Engineer: The target is a DUF317 domain-containing protein.

Target sequence: MTPPGAPNPAVYRELRDVLRRQPEITETWYEPDAVQQRYLVASVAPSRIEPPTGPDAPQIEVRWRAGSPTRFRIDYTDPNTGFHCGWHRDDDHPDLGATHFQYERPADDEPSHESADFAATTPPKLLWACLDDLFTVRLPTLTGE

Starting minibinder sequence: MDYLRKLTDAELDRLYAEVKAEQEGYAAYLAANREDAGSPRYQEYNEIELELYETLRDINWVKRLRAAWAGQ

Computed backbone of the complex, before any changes:
Amino acid sequence: MTPPGAPNPAVYRELRDVLRRQPEITETWYEPDAVQQRYLVASVAPSRIEPPTGPDAPQIEVRWRAGSPTRFRIDYTDPNTGFHCGWHRDDDHPDLGATHFQYERPADDEPSHESADFAATTPPKLLWACLDDLFTVRLPTLTGE
Amino acid sequence: MDYLRKLTDAELDRLYAEVKAEQEGYAAYLAANREDAGSPRYQEYNEIELELYETLRDINWVKRLRAAWAGQ
């Protein structure tokens, strides 16, 4: 019997392994705990991203829910600046299989949204693509000013 | 989640308290009735409890962003 609140431990293990392979990631854990596994969370080394940040470690939260439609969110938050961005696949836009990118900076009046289209077909491949885009494109572009 | 960003800190605190009380009620039911986990009622309540838990985390997240922005 699957514990309450654990959406799919096997998928979360695959996603955790993707996070742990990133040189920018220092630690991963589950919230609220390893039994419930409602969120997969990771800390980012502030000196290992471009541009660097600090002194507090940014966090990545991954939320994956099996269903019809599948719900998936990756959120990055920098507590030093208040910058937030993420990739969301949810019911708010009834476009199954489509992911959108959202970001918000302190000076912005409201969040910005963009279409995001990855060739990835599985949750770990999608997470990998989002992390690569995050660290090599989005952070330098949106926070390097 | 966009609607949470429009609330004041006082409104967020009030919403948090209301959602937390409801979430705890569902969590207590789920804990007391684990042997019925296959039933449709249990499954429905589990989904509701999870949505309430996610709302509590979203409220805390909005408050953390606001604190970071105020420190700019």

All structures and binding effects here are computed estimates, with no experimental test behind them.

The binder's Asp58 forms a salt bridge with target Arg63. In which direction does D58N push binding?

Analyst: Sharply downward, in the prediction, and the candidate has no reliable bound arrangement. Asparagine is about the size of aspartate but neutral, so the negative charge facing that arginine is probably what matters. The starting sequence remains the working design.

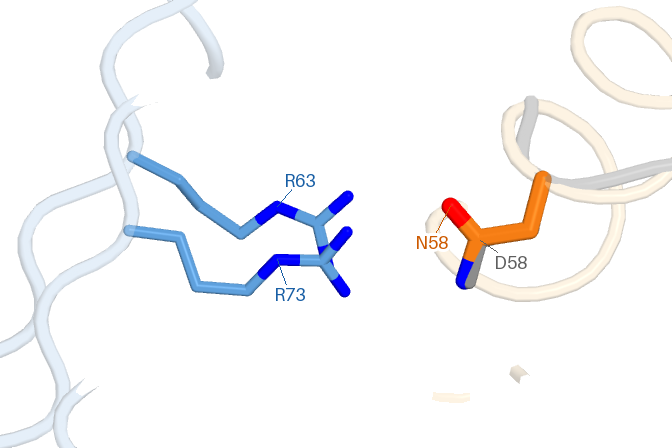
D58N overlaid on the earlier pose near target Arg63 and Arg73, with the old side chain gray, the new one orange and target residues blue. In every panel, a dashed line is a polar contact in that particular model; some don't hold up in repeat predictions, and the text doesn't count them.

Engineer: Binder Arg57 pairs with target Glu31 and Glu61 and rests against Tyr39. Binder Trp69 hydrogen-bonds to the target's Gly82 backbone and contacts Glu104 and Pro106. Would R57I+W69N leave binding unaffected?

Analyst: No, predicted binding drops steeply, and no dependable pose emerges. Losing both the salt bridges and a large ring may explain it, but this candidate cannot separate the edits. Neither is kept.

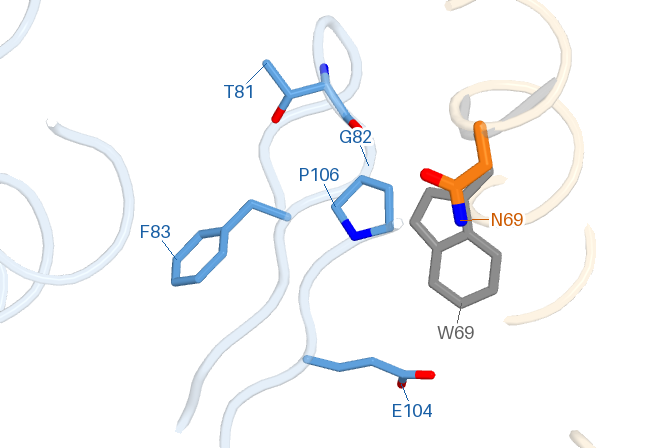
W69N overlaid on the earlier pose near target Gly82, Glu104 and Pro106.

Engineer: Binder Arg34, in a loop, and Tyr42, in the third helix, only graze target Pro4. How does R34V+Y42F affect affinity?

Analyst: No discernible effect is predicted, so the working design stands. Neither replacement holds a steady contact, which suggests these positions are peripheral.

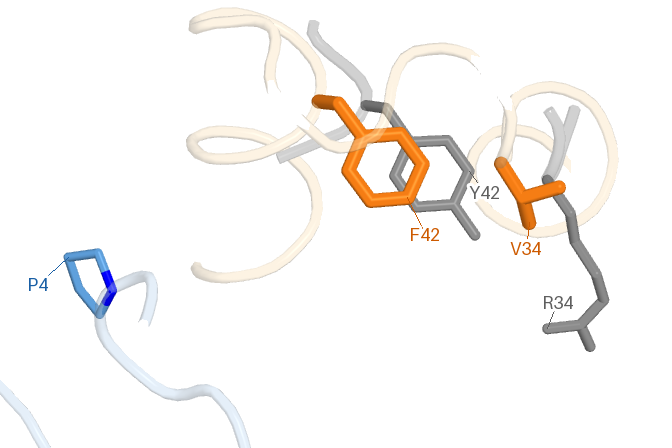
R34V+Y42F beside target Pro4.

Engineer: Ala68, late in the binder's third helix, sits against target Pro79. Tell me what A68I does to affinity.

Analyst: It raises predicted affinity, and Ile68 joins the working design. Isoleucine meets the same proline, plausibly covering more of its nonpolar ring. Elsewhere, binder Asp58 gains a salt bridge to target Arg73, and binder Arg57 settles against target Glu61.

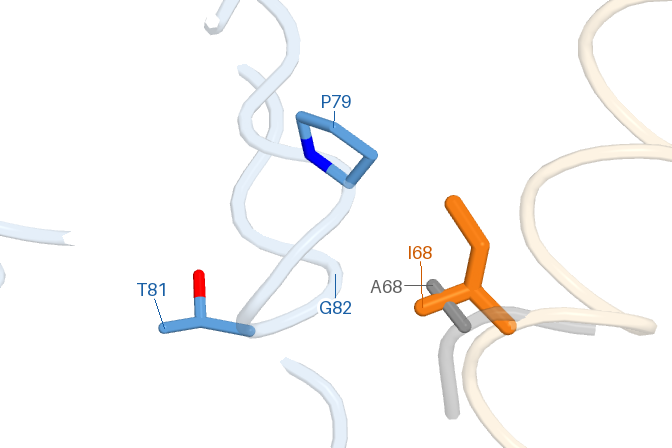
A68I beside target Pro79, Thr81 and Gly82.

Engineer: Binder Glu49 pairs with target Arg38, and binder Asp58 with target Arg63 and Arg73. Which way does E49F+D58F push binding?

Analyst: Far downward in the model, with no trustworthy placement on the target. Phenylalanine cannot form salt bridges, so the likely cost is leaving those arginines without their acidic partners. Both acids stay.

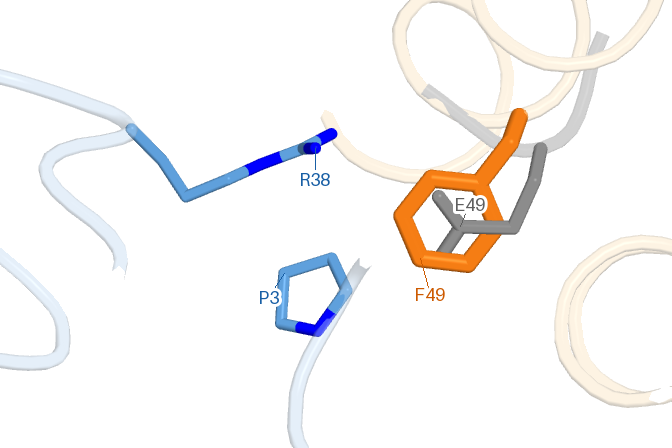
E49F beside target Pro3 and Arg38.

Engineer: The binder's terminal Gln72 hydrogen-bonds to the backbone of target Thr81. Is binding indifferent to Q72Y?

Analyst: No, it is expected to drop, so glutamine stays. Tyrosine lies against that threonine without the hydrogen bond. The exchange may be unfavorable here, though it says little about other rings.

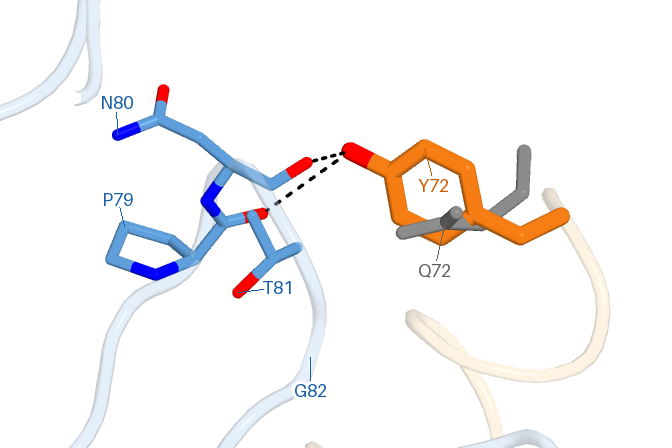
Q72Y beside target Pro79, Asn80, Thr81 and Gly82.

Engineer: Glu24 and Ala28, in the binder's second helix, make no lasting target contact. Evaluate E24H+A28T.

Analyst: Computed affinity is about the same, and the pair is not kept. Neither new residue engages the target, which probably explains it. Binder Tyr53 loses its packing with target Pro32, and binder Arg57 with target Glu61, at no evident cost.

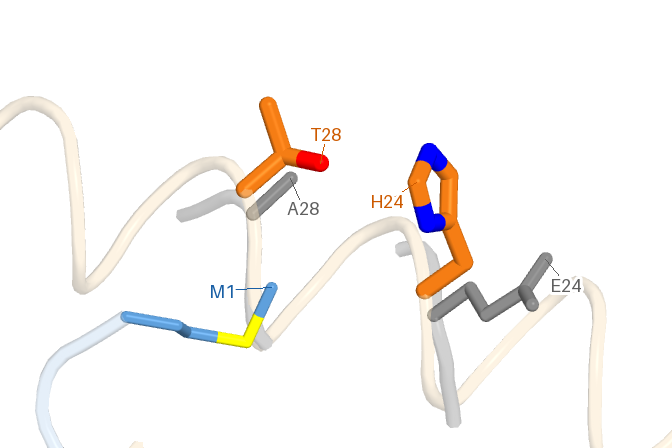
E24H+A28T with target Met1.

Engineer: Asp2, in the binder's first helix, hydrogen-bonds to target His113. What does D2I do to affinity?

Analyst: It lowers modelled affinity. Isoleucine still touches the histidine but cannot hydrogen-bond through its side chain. That loss seems to outweigh gains elsewhere, including a salt bridge from binder Glu47 to target Arg65. The binder keeps Asp2.

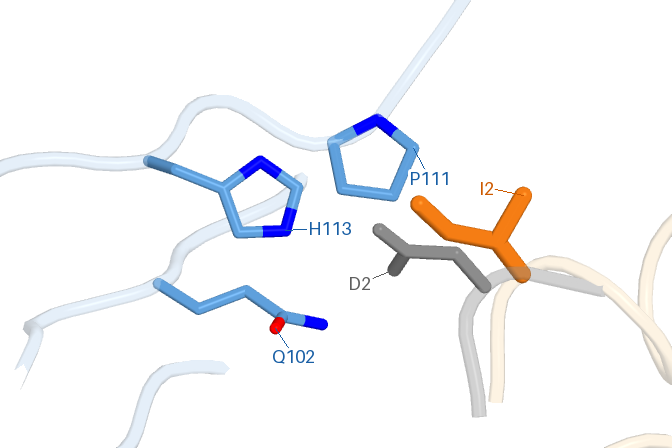
D2I beside target Gln102, Pro111 and His113.

Engineer: Binder Glu51 only brushes target Arg71. Binder Arg57 contacts target Glu31, Glu61 and Tyr39, and lies near the target's positive Arg63. In which direction does E51D+R57L move binding?

Analyst: Upward, by prediction, and both edits enter the working design. The shorter Asp51 bridges to target Arg65 and Arg71, while Leu57 nestles against target Tyr39 and Arg63. Binder Glu47 also engages target Arg65, although binder Leu50 and Tyr53 lose some packing. Better charge pairing and relief of repulsion between arginines are both plausible, and neither edit can take sole credit.

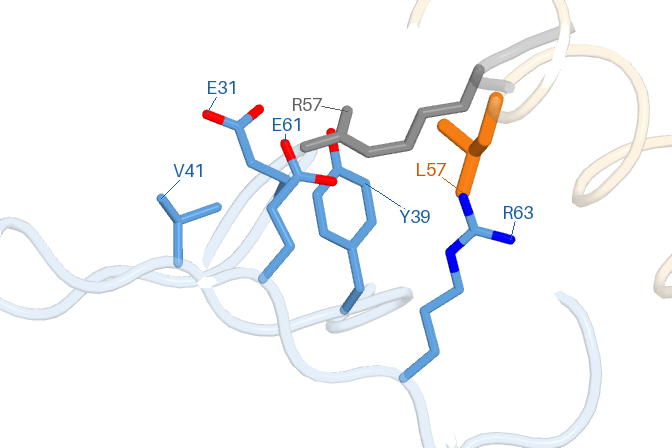
R57L among target Glu31, Tyr39, Glu61 and Arg63.

Engineer: Binder Glu47 now holds target Arg65 through a salt bridge and a backbone hydrogen bond. Is it true that E47D leaves binding unaffected?

Analyst: Yes, essentially, in the prediction. Aspartate preserves both interactions, so either acid length apparently serves. The working design keeps glutamate.

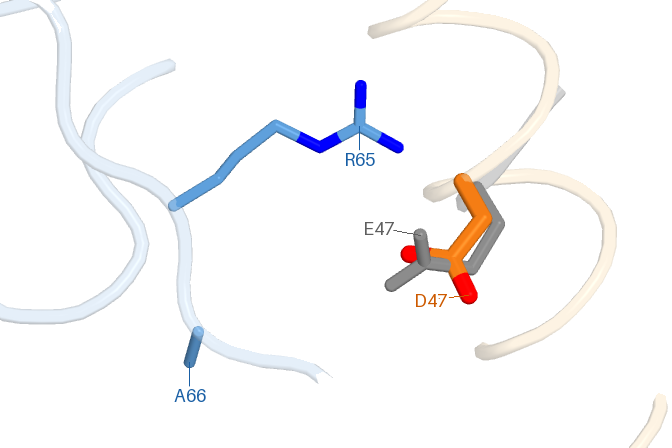
E47D beside target Arg65 and Ala66.

Engineer: In the binder's third helix, Gln43 has no steady partner on the target, while Glu49 pairs with target Arg38. Evaluate Q43R+E49H.

Analyst: Predicted affinity decreases, and the pair is dropped. Binder Arg43 remains unengaged, and His49 touches target Pro3 with the salt bridge gone. That loss may be responsible, as may a more positive binder facing an arginine-rich surface.

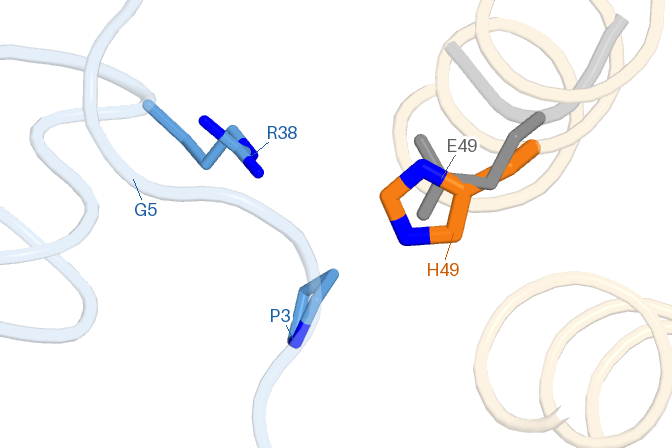
E49H beside target Pro3, Gly5 and Arg38.

Engineer: Binder Trp61 leans on target His84, and binder Gln72 now simply rests against target Thr81. What does W61M+Q72F do to affinity?

Analyst: It raises computed affinity, and both edits carry forward. Met61 contacts Asp75 and His84 on the target's strands, while Phe72 spreads across the target's loop residues Asn80, Thr81 and Pro106, plus Gly82. Binder Asp2 regains its hydrogen bond to target His113, and binder Leu65 meets target His84. Flexible methionine may fit better, and the phenyl ring may bury more surface, but their shares are unresolved.

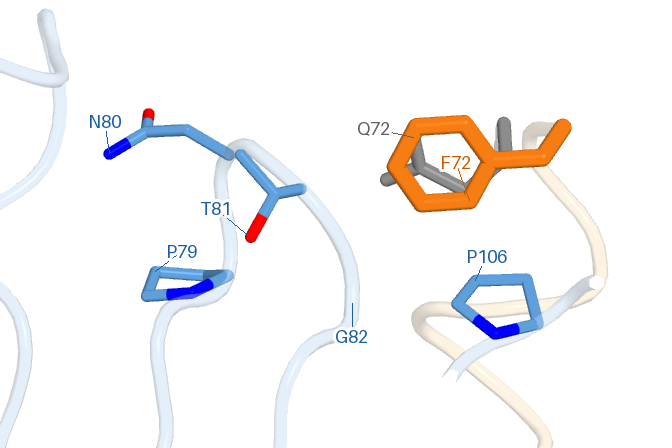
Q72F among target Asn80, Thr81, Gly82 and Pro106.

Engineer: Binder Tyr53 lies against target Arg38, and binder Glu54 pairs with target Arg65 and Arg71. Where does Y53W+E54D push binding?

Analyst: Downward in the model, so neither is kept. Trp53 adds contact with target Pro32, and Asp54 pairs with target Arg63 and Arg65, giving up Arg71. Binder Asp2 also loses its hydrogen bond, so the larger ring or shorter acid may shift how the binder sits.

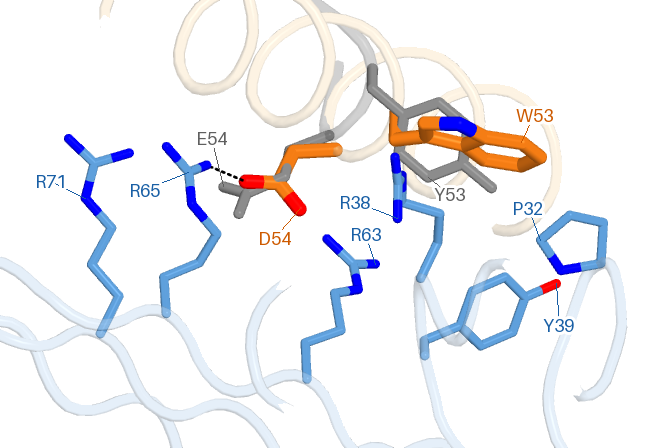
Y53W+E54D among target Pro32, Arg38, Arg63, Arg65 and Arg71.

Engineer: Binder Glu49 and Tyr53 both meet target Arg38, by charge and by packing respectively. Would E49Y+Y53W leave binding as it is?

Analyst: No, it is predicted to fall, and the working design stands. Tyr49 touches target Pro4, while Trp53 contacts target Pro32 and Arg38. The missing salt bridge is a reasonable suspect, as in the other candidates lacking Glu49, though each also carries a second edit.

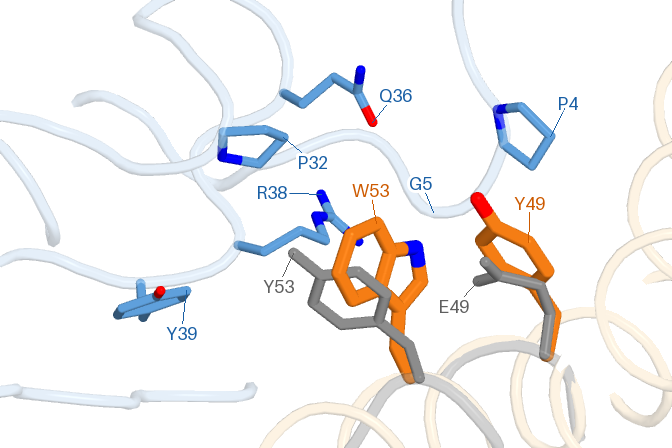
E49Y+Y53W near target Pro4, Pro32 and Arg38.

Engineer: Binder Trp69 hydrogen-bonds to the target's Gly82 backbone and covers Glu104, Arg105 and Pro106. With binder Tyr53 still against target Arg38, evaluate Y53W+W69K.

Analyst: Expected affinity decreases, so both are set aside. Trp53 again reaches target Pro32. Lys69 forms a salt bridge with target Glu104, touches Pro106 and hydrogen-bonds to the Asp108 backbone. These polar links may not replace a broad ring, but Y53W could also contribute.

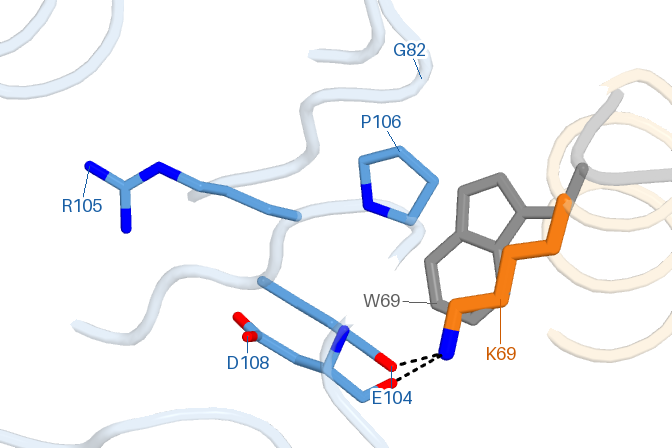
W69K among target Gly82, Glu104, Pro106 and Asp108.

Engineer: Binder Met1 skims target Arg73 and His84, and binder Phe72 covers target Asn80, Thr81, Gly82 and Pro106. Tell me what M1D+F72H does to affinity.

Analyst: It leaves predicted affinity about unchanged, and the pair is not adopted. Asp1 has no stable contact, and His72 only grazes target Asn80. The contacts do not explain why losing that packing costs so little, which cautions against crediting phenylalanine alone for the earlier gain.

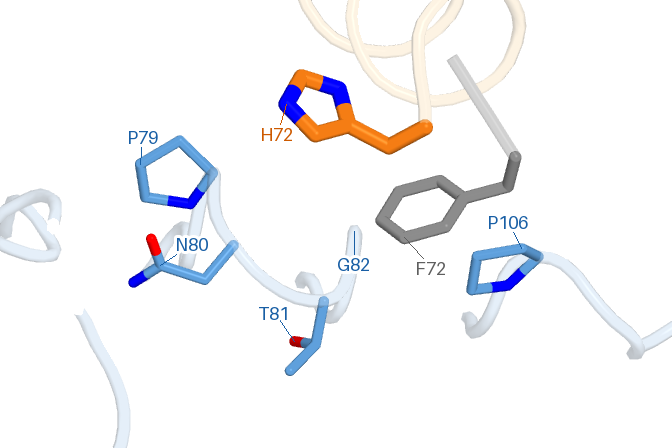
F72H near target Asn80, Thr81, Gly82 and Pro106.

Engineer: Binder Trp69 still spans target Gly82, Glu104, Arg105 and Pro106. Which way does W69N alone push binding?

Analyst: Downward, by prediction. Asn69 retains only target Pro106, and binder Phe72 loses its contacts with target Gly82 and Pro106. The tryptophan stays, and it appears both to grip this patch and to support the neighboring ring.

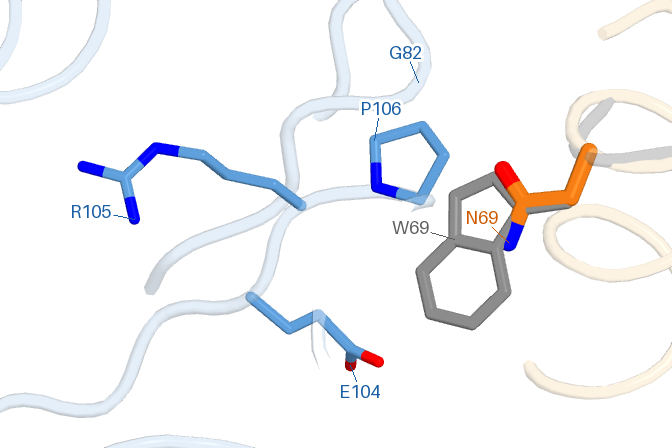
W69N beside target Gly82, Glu104, Arg105 and Pro106.

Engineer: Binder Leu50 touches target Gly5 and Arg65, and binder Arg64 pairs with target Glu61. Is binding unaffected by L50E+R64H?

Analyst: Yes, essentially, in the model. Glu50 gains a salt bridge to target Arg65, while His64 loses the old bridge and scarcely reaches target Thr77. Binder Glu54 also lets go of target Arg71. Gains and losses may cancel, and the working design is unchanged.

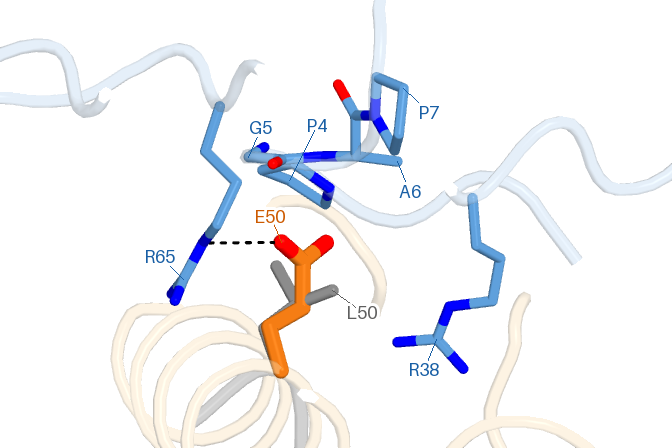
L50E near target Gly5, Arg38 and Arg65.

Engineer: Binder Glu54 bridges to target Arg65 and Arg71, and binder Leu57 sits on target Tyr39 and Arg63. Evaluate E54P+L57F.

Analyst: Predicted affinity decreases greatly. Pro54 makes only glancing contact with target Arg63, while Phe57 meets target Arg38, Tyr39 and Arg63. Proline removes the salt bridges and tends to disrupt a helix, making it the likelier cause, though the bulkier ring is not tested alone. Neither is kept.

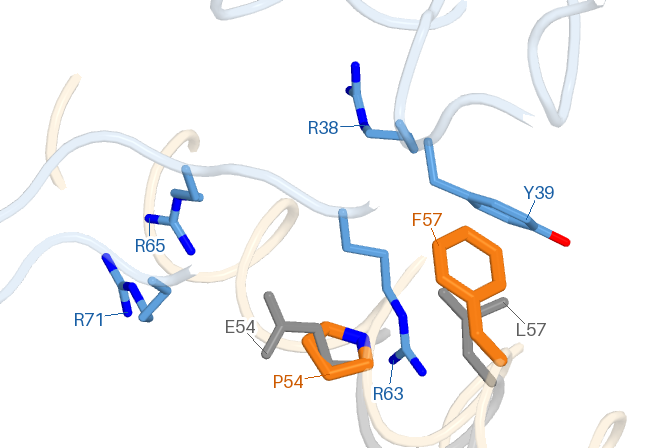
E54P+L57F among target Arg38, Tyr39, Arg63, Arg65 and Arg71.

Engineer: Which candidate ranks best overall?

Analyst: The one carrying E51D+R57L+W61M+A68I+Q72F. It is predicted to bind far better than the start, with a confidently modelled interface.

Its sequence: MDYLRKLTDAELDRLYAEVKAEQEGYAAYLAANREDAGSPRYQEYNEIELDLYETLLDINMVKRLRAIWAGF

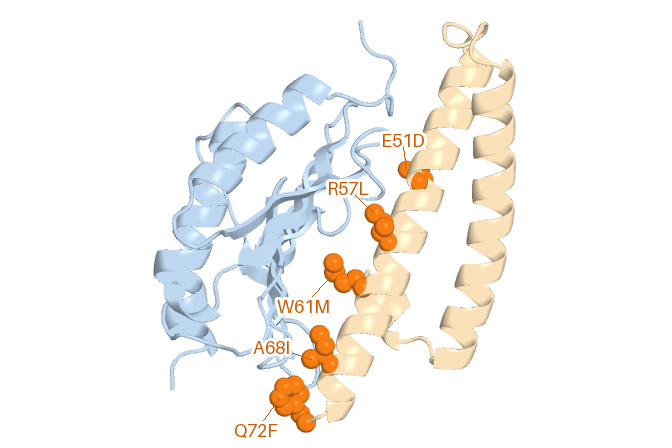
The whole final complex, with the target pale blue, the binder pale orange and side chains that differ from the start as orange spheres.

Engineer: What does this target want from a binder?

Analyst: The predictions favor a helix that presents acids to the arginines on the target's strands. Binder Asp58, facing target Arg63 and Arg73, is the clearest case. Binder Glu49 meets target Arg38, binder Asp51 and Glu54 meet target Arg65 and Arg71, and either acid serves at position 47.

They also favor nonpolar packing along that helix, especially binder Ile68 against target Pro79 and binder Trp69 across the target's Gly82 and Pro106 patch. The binder's Leu57, Met61 and Phe72 are supported only through paired edits. On its first helix, Asp2 appears useful as a hydrogen-bond partner for target His113.

The predictions argue against removing those acids, shrinking binder Trp69 or placing proline mid-helix. Tyrosine at binder position 72 fares worse than glutamine, and every candidate with tryptophan at 53 ranks lower, though always alongside another edit.